Q: The target is an HTH cro/C1-type domain-containing protein: MKNKVRELRQAANMTQQQLAELVYVSSRTIISLEKGQYNPSLLLAYRIACVFGTTVENLYCLAENKALEDQQYEDLQ

The starting nanobody is: QVQLQESGGGLVQAGGSLRLSCAASGYTEGILLTAWYRQAPGKEREFVAAILSTGITNYADSVKGRFTISRDNAKNTVYLQMNSLKPEDTAVYYCAALVAIGYSIEEYWGQGTQVTVSS

In silico complex, binder last:
């Protein structure tokens, strides 16, 4: 799932380990979600959004991700 | 739109102090973080310090313990207090902000302020 975690973390000069500690996960979890290879729980996404003072909607590009998924459903018809 | 204006640069002797200011105007409520970068002649721009809207701060190793980043929300201004300055701190200092606008994050930069540390 496309997201802005890496962009925000890097702009803050924060390591993946530092962010992981703030949101109570392993650095491997942060690495995986930054690559779009792991979809976090709703609460994990919210914890990360709180670190940066933004919303889950902005952090995880939810409007864009929904539009891409909606296209896939339309293609199944 | 966000505008950033740096001030407070100048000439100072080694061991001295300066305080830089980054005043923000426009859509300041969308600012997620403000950061200071610096660029010496012939070198790449490097990170100095950041402050998140949540108050979390981070520093480059080369400035930890000497520099302090802070924010005055009432003035929409971020400060960089630079103590124990060294000649290697000589650079143009830029502030930058990441701003949430709709579904985008946009990057804005100031024009820079010169800091010169003489031995």
């Amino acid at each position: 799932m496309k997201n802005k975690v890496r962009e925000l973390r890097q702009a803050a000069n924060m390591t993946q380990q530092q962010l992981a500690e703030l949101v109570y996960v392993s650095s491997r979890t942060i690495i995986s979600l930054e690559k779009g290879q792991y979809n976090p729980s709703l609460l994990l996404a919210y914890r990360i959004a709180c670190v940066f003072g933004t919303t889950v909607e902005n952090l995880y590009c939810l409007a864009e991700n929904k539009a891409l998924e909606d296209q896939q459903y339309e293609d199944l018809q | 739109q966000v505008q950033l204006q740096e001030s407070g640069g100048g000439l100072v002797q080694a061991g001295g102090s300066l305080r830089l200011s980054c005043a923000a105007s426009g859509y300041t409520e969308g600012i997620l973080l403000t950061a200071w970068y610096r660029q010496a002649p012939g070198k790449e721009r490097e990170f100095v310090a950041a402050i998140l809207s949540t108050g979390i701060t981070n520093y480059a190793d080369s400035v930890k313990g000497r520099f302090t980043i802070s924010r005055d929300n009432a003035k929409n201004t971020v400060y960089l207090q630079m103590n124990s300055l060294k000649p290697e701190d000589t650079a143009v200092y830029y502030c930058a902000a990441l701003v949430a606008i709709g579904y985008s994050i946009e990057e804005y930069w100031g024009q820079g302020t010169q800091v010169t540390v003489s031995s």

A: All structures and binding outcomes here are computed predictions, not measurements.

Q: Numbering each chain sequentially, what does the binder's Thr54→Asp do in CDR2?

A: The threonine hydrogen-bonds to the backbone of target Val51. The variant is far inferior by the score and has no reliable pose, perhaps because a carboxylate is costly to bury and cannot donate a hydrogen bond. The start remains the working design.

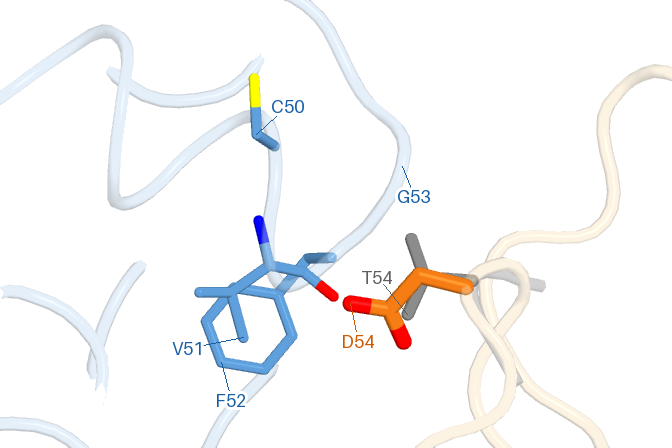
Thr54→Asp near target Val51 and Phe52, with the old side chain gray, the new one orange and target residues blue. Dashes in these pictures mark polar contacts in a single prediction; a bond that most other predictions lack is treated as absent in the text.

Q: What about Ala100→Gln in CDR3?

A: Ala100 only grazes target Asn58. The change is predicted to be beneficial and joins the working design. Glutamine packs against that asparagine and hydrogen-bonds to target Thr54, so its longer reach and polar tip probably suit this patch.

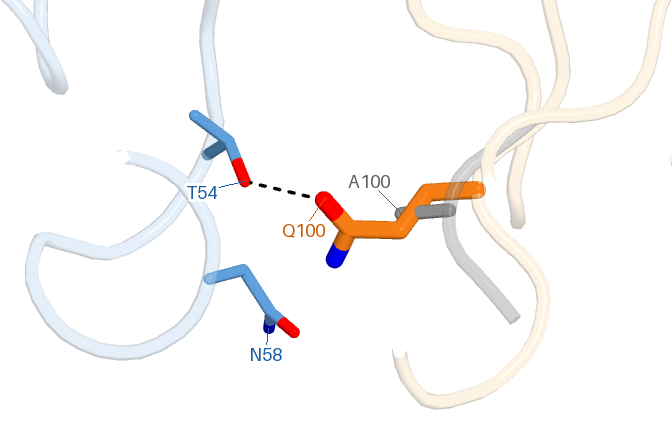
Ala100→Gln beside target Thr54 and Asn58.

Q: And the binder's own Asn58→Ser, in CDR2?

A: This asparagine hydrogen-bonds to the backbones of target Ala12 and Asn13. The change is predicted to be neutral and is not kept. Serine retains the bond to Ala12, which may be enough.

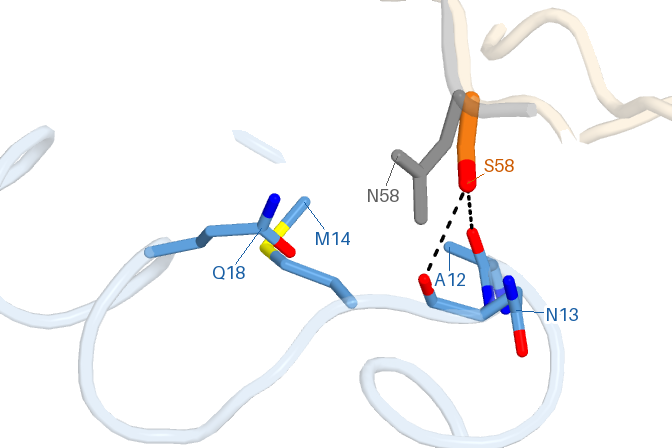
Asn58→Ser near target Ala12 and Asn13.

Q: How does Ile105→Trp in CDR3 fare?

A: Ile105 rests against target Lys4 and Leu8. The variant is about level by the score, so isoleucine stays. Tryptophan adds packing on target Glu7 and a hydrogen bond to target Asn58; the contacts do not explain why these bring no gain.

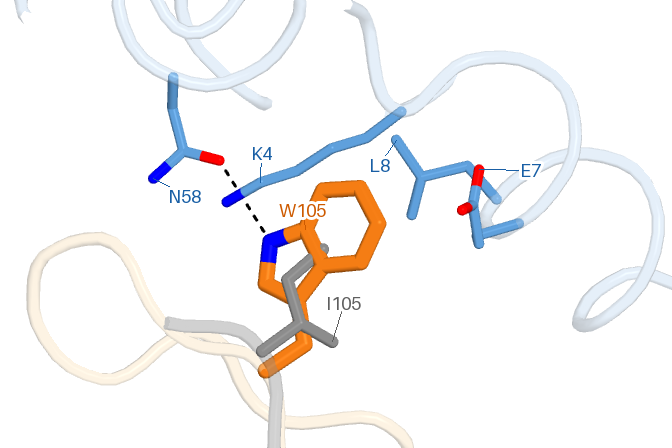
Ile105→Trp among target Lys4, Glu7, Leu8 and Asn58.

Q: What happens with Ser53→Tyr in CDR2?

A: Ser53 lightly touches target Phe52 and Gly53. Tyrosine is predicted to be deleterious and is dropped. It merely brushes Gly53, apparently adding bulk without useful packing.

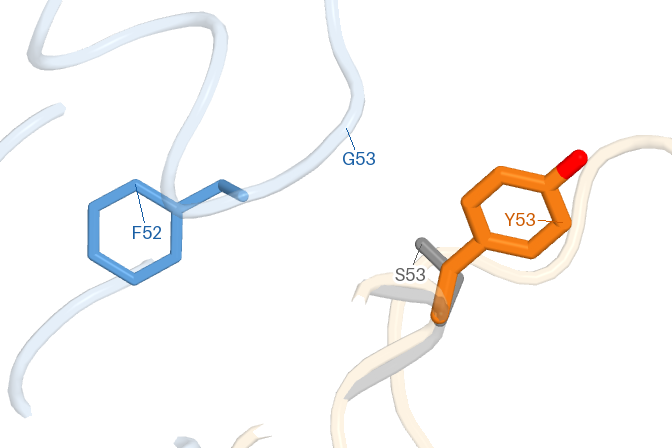
Ser53→Tyr beside target Phe52 and Gly53.

Q: And Gln100→Asn in CDR3?

A: Gln100 bonds to target Thr54 and leans on target Asn58. This variant is inferior by the score, so glutamine stays. Asparagine scarcely reaches either partner, likely because it carries the same amide on a chain one carbon shorter.

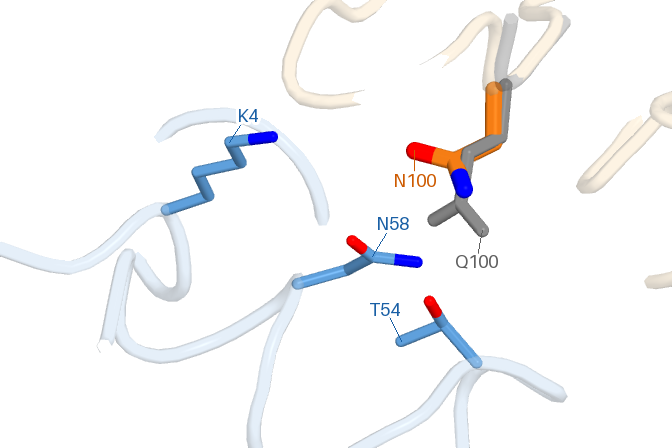
Gln100→Asn near target Lys4, Thr54 and Asn58.

Q: What about Leu32→Tyr in CDR1 with Tyr103→Met in CDR3?

A: Leu32 skims target Leu8, Phe52, Gly53 and Thr54. Tyr103 packs against and hydrogen-bonds to target Glu57, while its backbone bonds to target Lys4. The pair is predicted to be strongly deleterious and is discarded. No dependable pose emerges. A ring at position 32 may crowd the interface, but either change could be responsible.

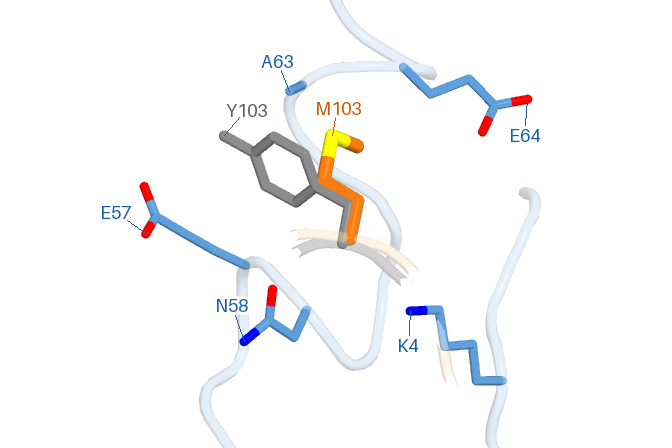
Tyr103→Met near target Lys4, Glu57 and Ala63.

Q: And Leu32→Thr with Ser104→Thr, in those same loops?

A: Leu32 has the light contacts just described, and Ser104 just reaches target Lys4. By the score this variant is far inferior, and neither change is kept. Thr32 grazes only target Leu8 and Phe52, while Thr104 grazes target Lys4 and Asn58. Such small shifts do not explain so large a drop.

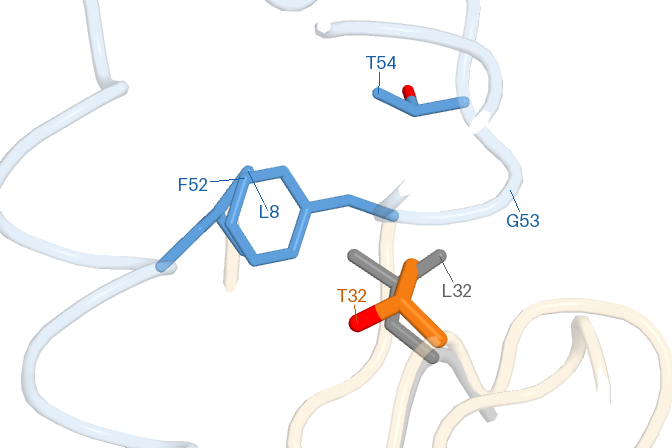
Leu32→Thr near target Leu8, Phe52, Gly53 and Thr54.

Q: What does Leu52→Ala do in CDR2?

A: Leu52 nestles against target Val51 and Phe52. Alanine is predicted to be strongly deleterious, so leucine stays. The binder can no longer be placed with confidence, suggesting that a methyl group is too small to cover this hydrophobic patch.

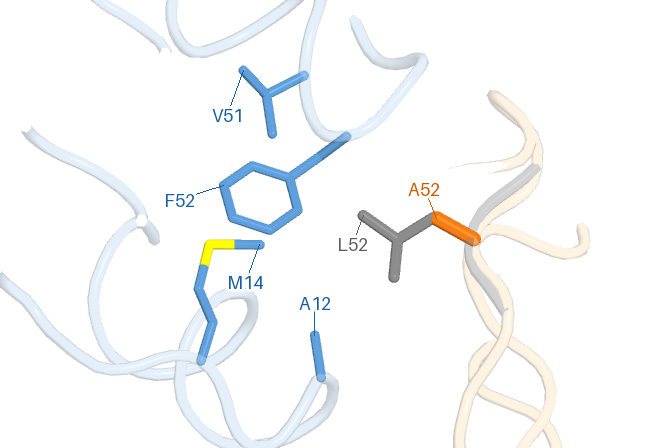
Leu52→Ala, laid onto the earlier design's pose, near target Val51 and Phe52.

Q: How about Tyr103→Thr in CDR3?

A: Tyr103 engages target Glu57 and, through its backbone, target Lys4. The change is predicted to be neutral, leaving the working design as it is. Threonine keeps only the backbone bond, so the Glu57 contacts look dispensable.

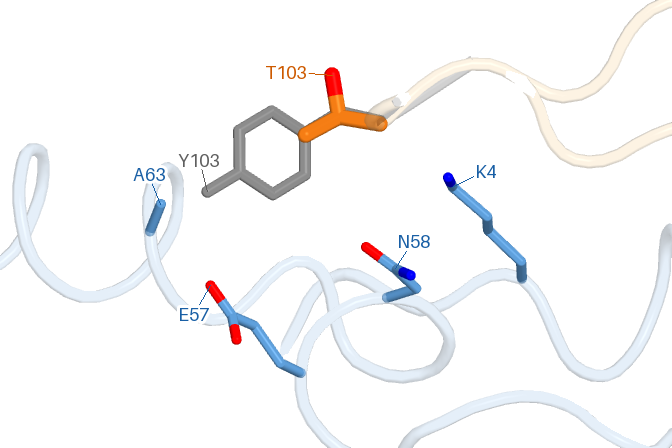
Tyr103→Thr near target Lys4 and Glu57.

Q: And the binder's Asn58→Tyr in CDR2?

A: The asparagine bonds to the target backbone at Ala12 and Asn13. This variant is far inferior by the score and is set aside. It yields no trustworthy pose. Since serine is tolerated, the ring is probably too large to sit so near the target's main chain.

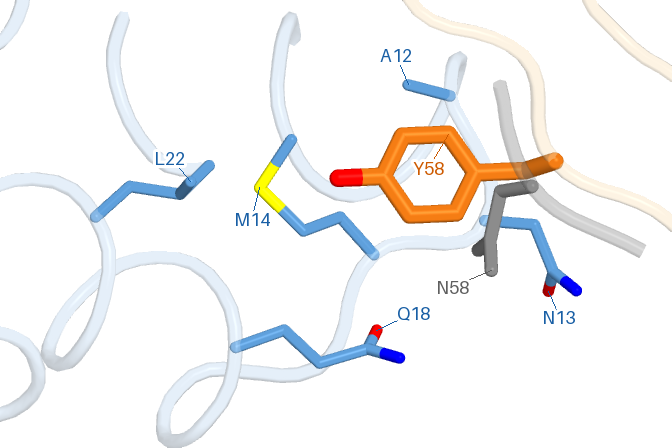
Asn58→Tyr near target Ala12, Asn13 and Met14.

Q: What does Leu32→Phe do in CDR1?

A: Leu32 sits loosely by target Leu8 and Phe52 through Thr54. Phenylalanine is predicted to be deleterious and is not adopted. It packs against Leu8, but binder Leu52 loses its packing on target Val51, and binder Tyr103 its backbone bond to target Lys4. The ring seems to gain its contact by displacing others.

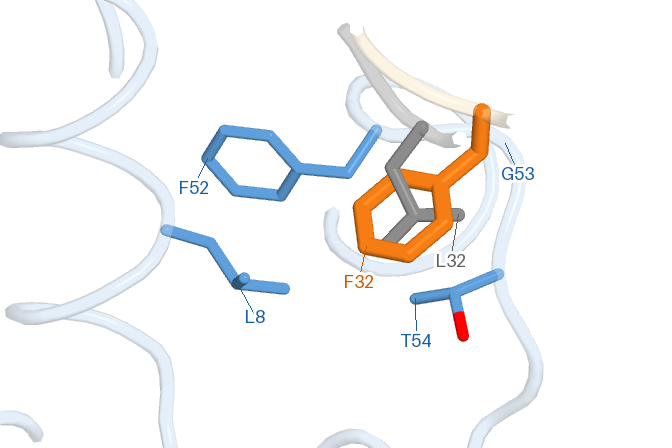
Leu32→Phe beside target Leu8 and Phe52.

Q: And next door, Leu33→Ile?

A: Leu33 lies against target Ala11 and Ala12. The variant is superior by the score and becomes the working design. Isoleucine keeps both contacts and adds target Leu8, so branching nearer the backbone probably fits this helix face better.

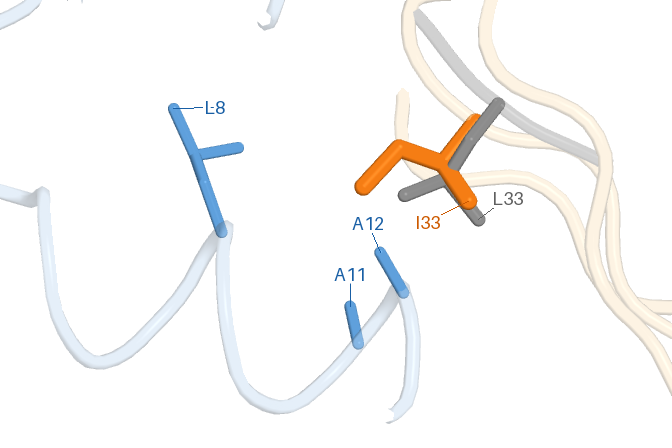
Leu33→Ile beside target Leu8, Ala11 and Ala12.

Q: What about Leu98→Met with Gln100→Tyr, both in CDR3?

A: Leu98 rests on target Ala11, and Gln100 engages target Thr54 and Asn58. The pair is inferior by the score and is dropped. Met98 still meets Ala11. Tyr100 packs against target Lys4, Thr54 and Asn58, trading the hydrogen bond to Thr54 for one to the Asn58 backbone. Binder Leu32 and Ile105 also gain packing on target Leu8 and Glu7, respectively. The added contacts leave the decline unexplained, and neither change can be singled out.

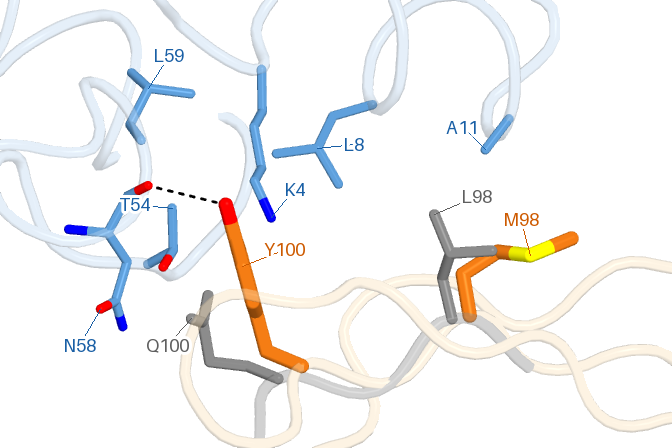
Gln100→Tyr and Leu98→Met near target Lys4, Ala11, Thr54 and Asn58.

Q: How do Ser53→Arg in CDR2 and Tyr103→Asp in CDR3 fare together?

A: Ser53 brushes target Phe52 and Gly53, while Tyr103 bonds to target Lys4 and Glu57. The combination is predicted to be beneficial, and both enter the working design. Arg53 packs against Gly53 and hydrogen-bonds to its backbone, Asp103 keeps only the backbone bond to Lys4, and binder Leu98 gains packing on target Leu8. Arginine's reach may help, as may a negative charge near the lysine, but their shares cannot be separated.

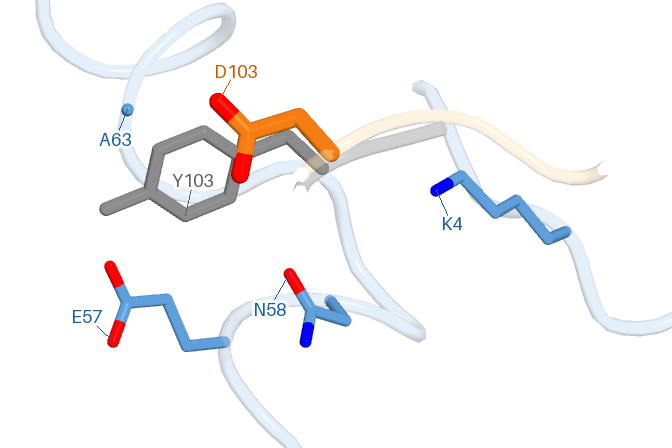
Tyr103→Asp near target Lys4 and Glu57.

Q: And Ile105→Leu in CDR3?

A: Ile105 contacts target Lys4 and Leu8. Leucine is superior by the score and is carried forward. It keeps both and adds target Glu7. Tryptophan also reaches Glu7, without benefit in an earlier working design, so leucine's fit may matter more than that contact alone.

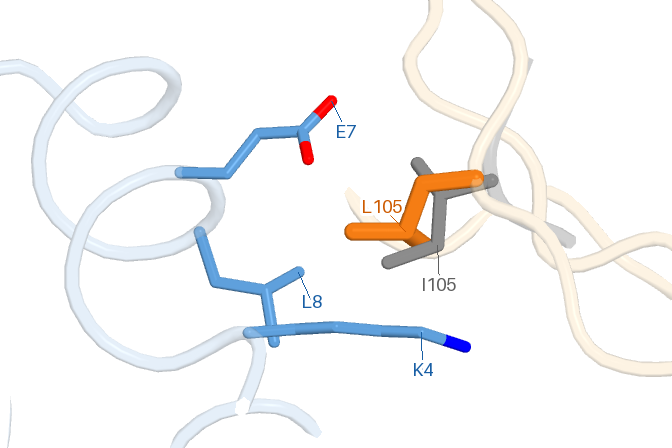
Ile105→Leu beside target Lys4, Glu7 and Leu8.

Q: What about Arg53→Leu in CDR2 with Leu98→Gln in CDR3?

A: Arg53 bonds to the backbone of target Gly53, and Leu98 covers target Leu8 and Ala11. The pair is predicted to be neutral and is not kept. Leu53 packs against Gly53 without the bond, Gln98 retains only Ala11, and binder Leu105 loses its packing on target Glu7. The lost contacts seem inessential, though the changes could offset each other.

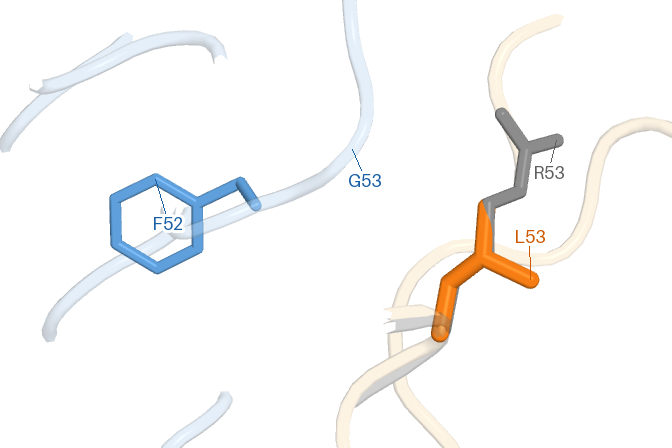
Arg53→Leu beside target Phe52 and Gly53.

Q: Which design is best overall?

A: It carries Leu33→Ile, Ser53→Arg, Ala100→Gln, Tyr103→Asp and Ile105→Leu. It is far superior to the start by the score, and its interface is predicted with confidence. Its sequence is: QVQLQESGGGLVQAGGSLRLSCAASGYTEGILITAWYRQAPGKEREFVAAILRTGITNYADSVKGRFTISRDNAKNTVYLQMNSLKPEDTAVYYCAALVQIGDSLEEYWGQGTQVTVSS

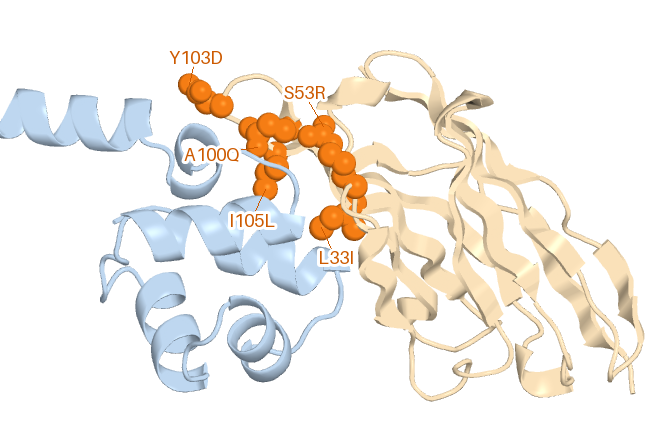
The final complex, with the target pale blue, the binder pale orange and side chains that differ from the start as orange spheres.

Q: What does this target want from a binder?

A: The predictions favor medium-sized aliphatic side chains on two patches: binder Ile33 and Leu105 along the target surface from Lys4 to Ala12, and binder Leu52 on target Val51 and Phe52. Beside these, they favor compact polar residues that bond to the target backbone: threonine at binder position 54, and asparagine or serine at 58.

Glutamine is preferred at binder position 100, although the final model shows only its packing on target Asn58. At 103, the backbone bond to target Lys4 persists with several side chains, and aspartate is favored when paired with Arg53.

On the binder, the predictions argue against shrinking Leu52, putting aspartate at 54, replacing Leu32, or placing tyrosine at 53 or 58. A larger aromatic side chain can add contacts here without improving predicted binding.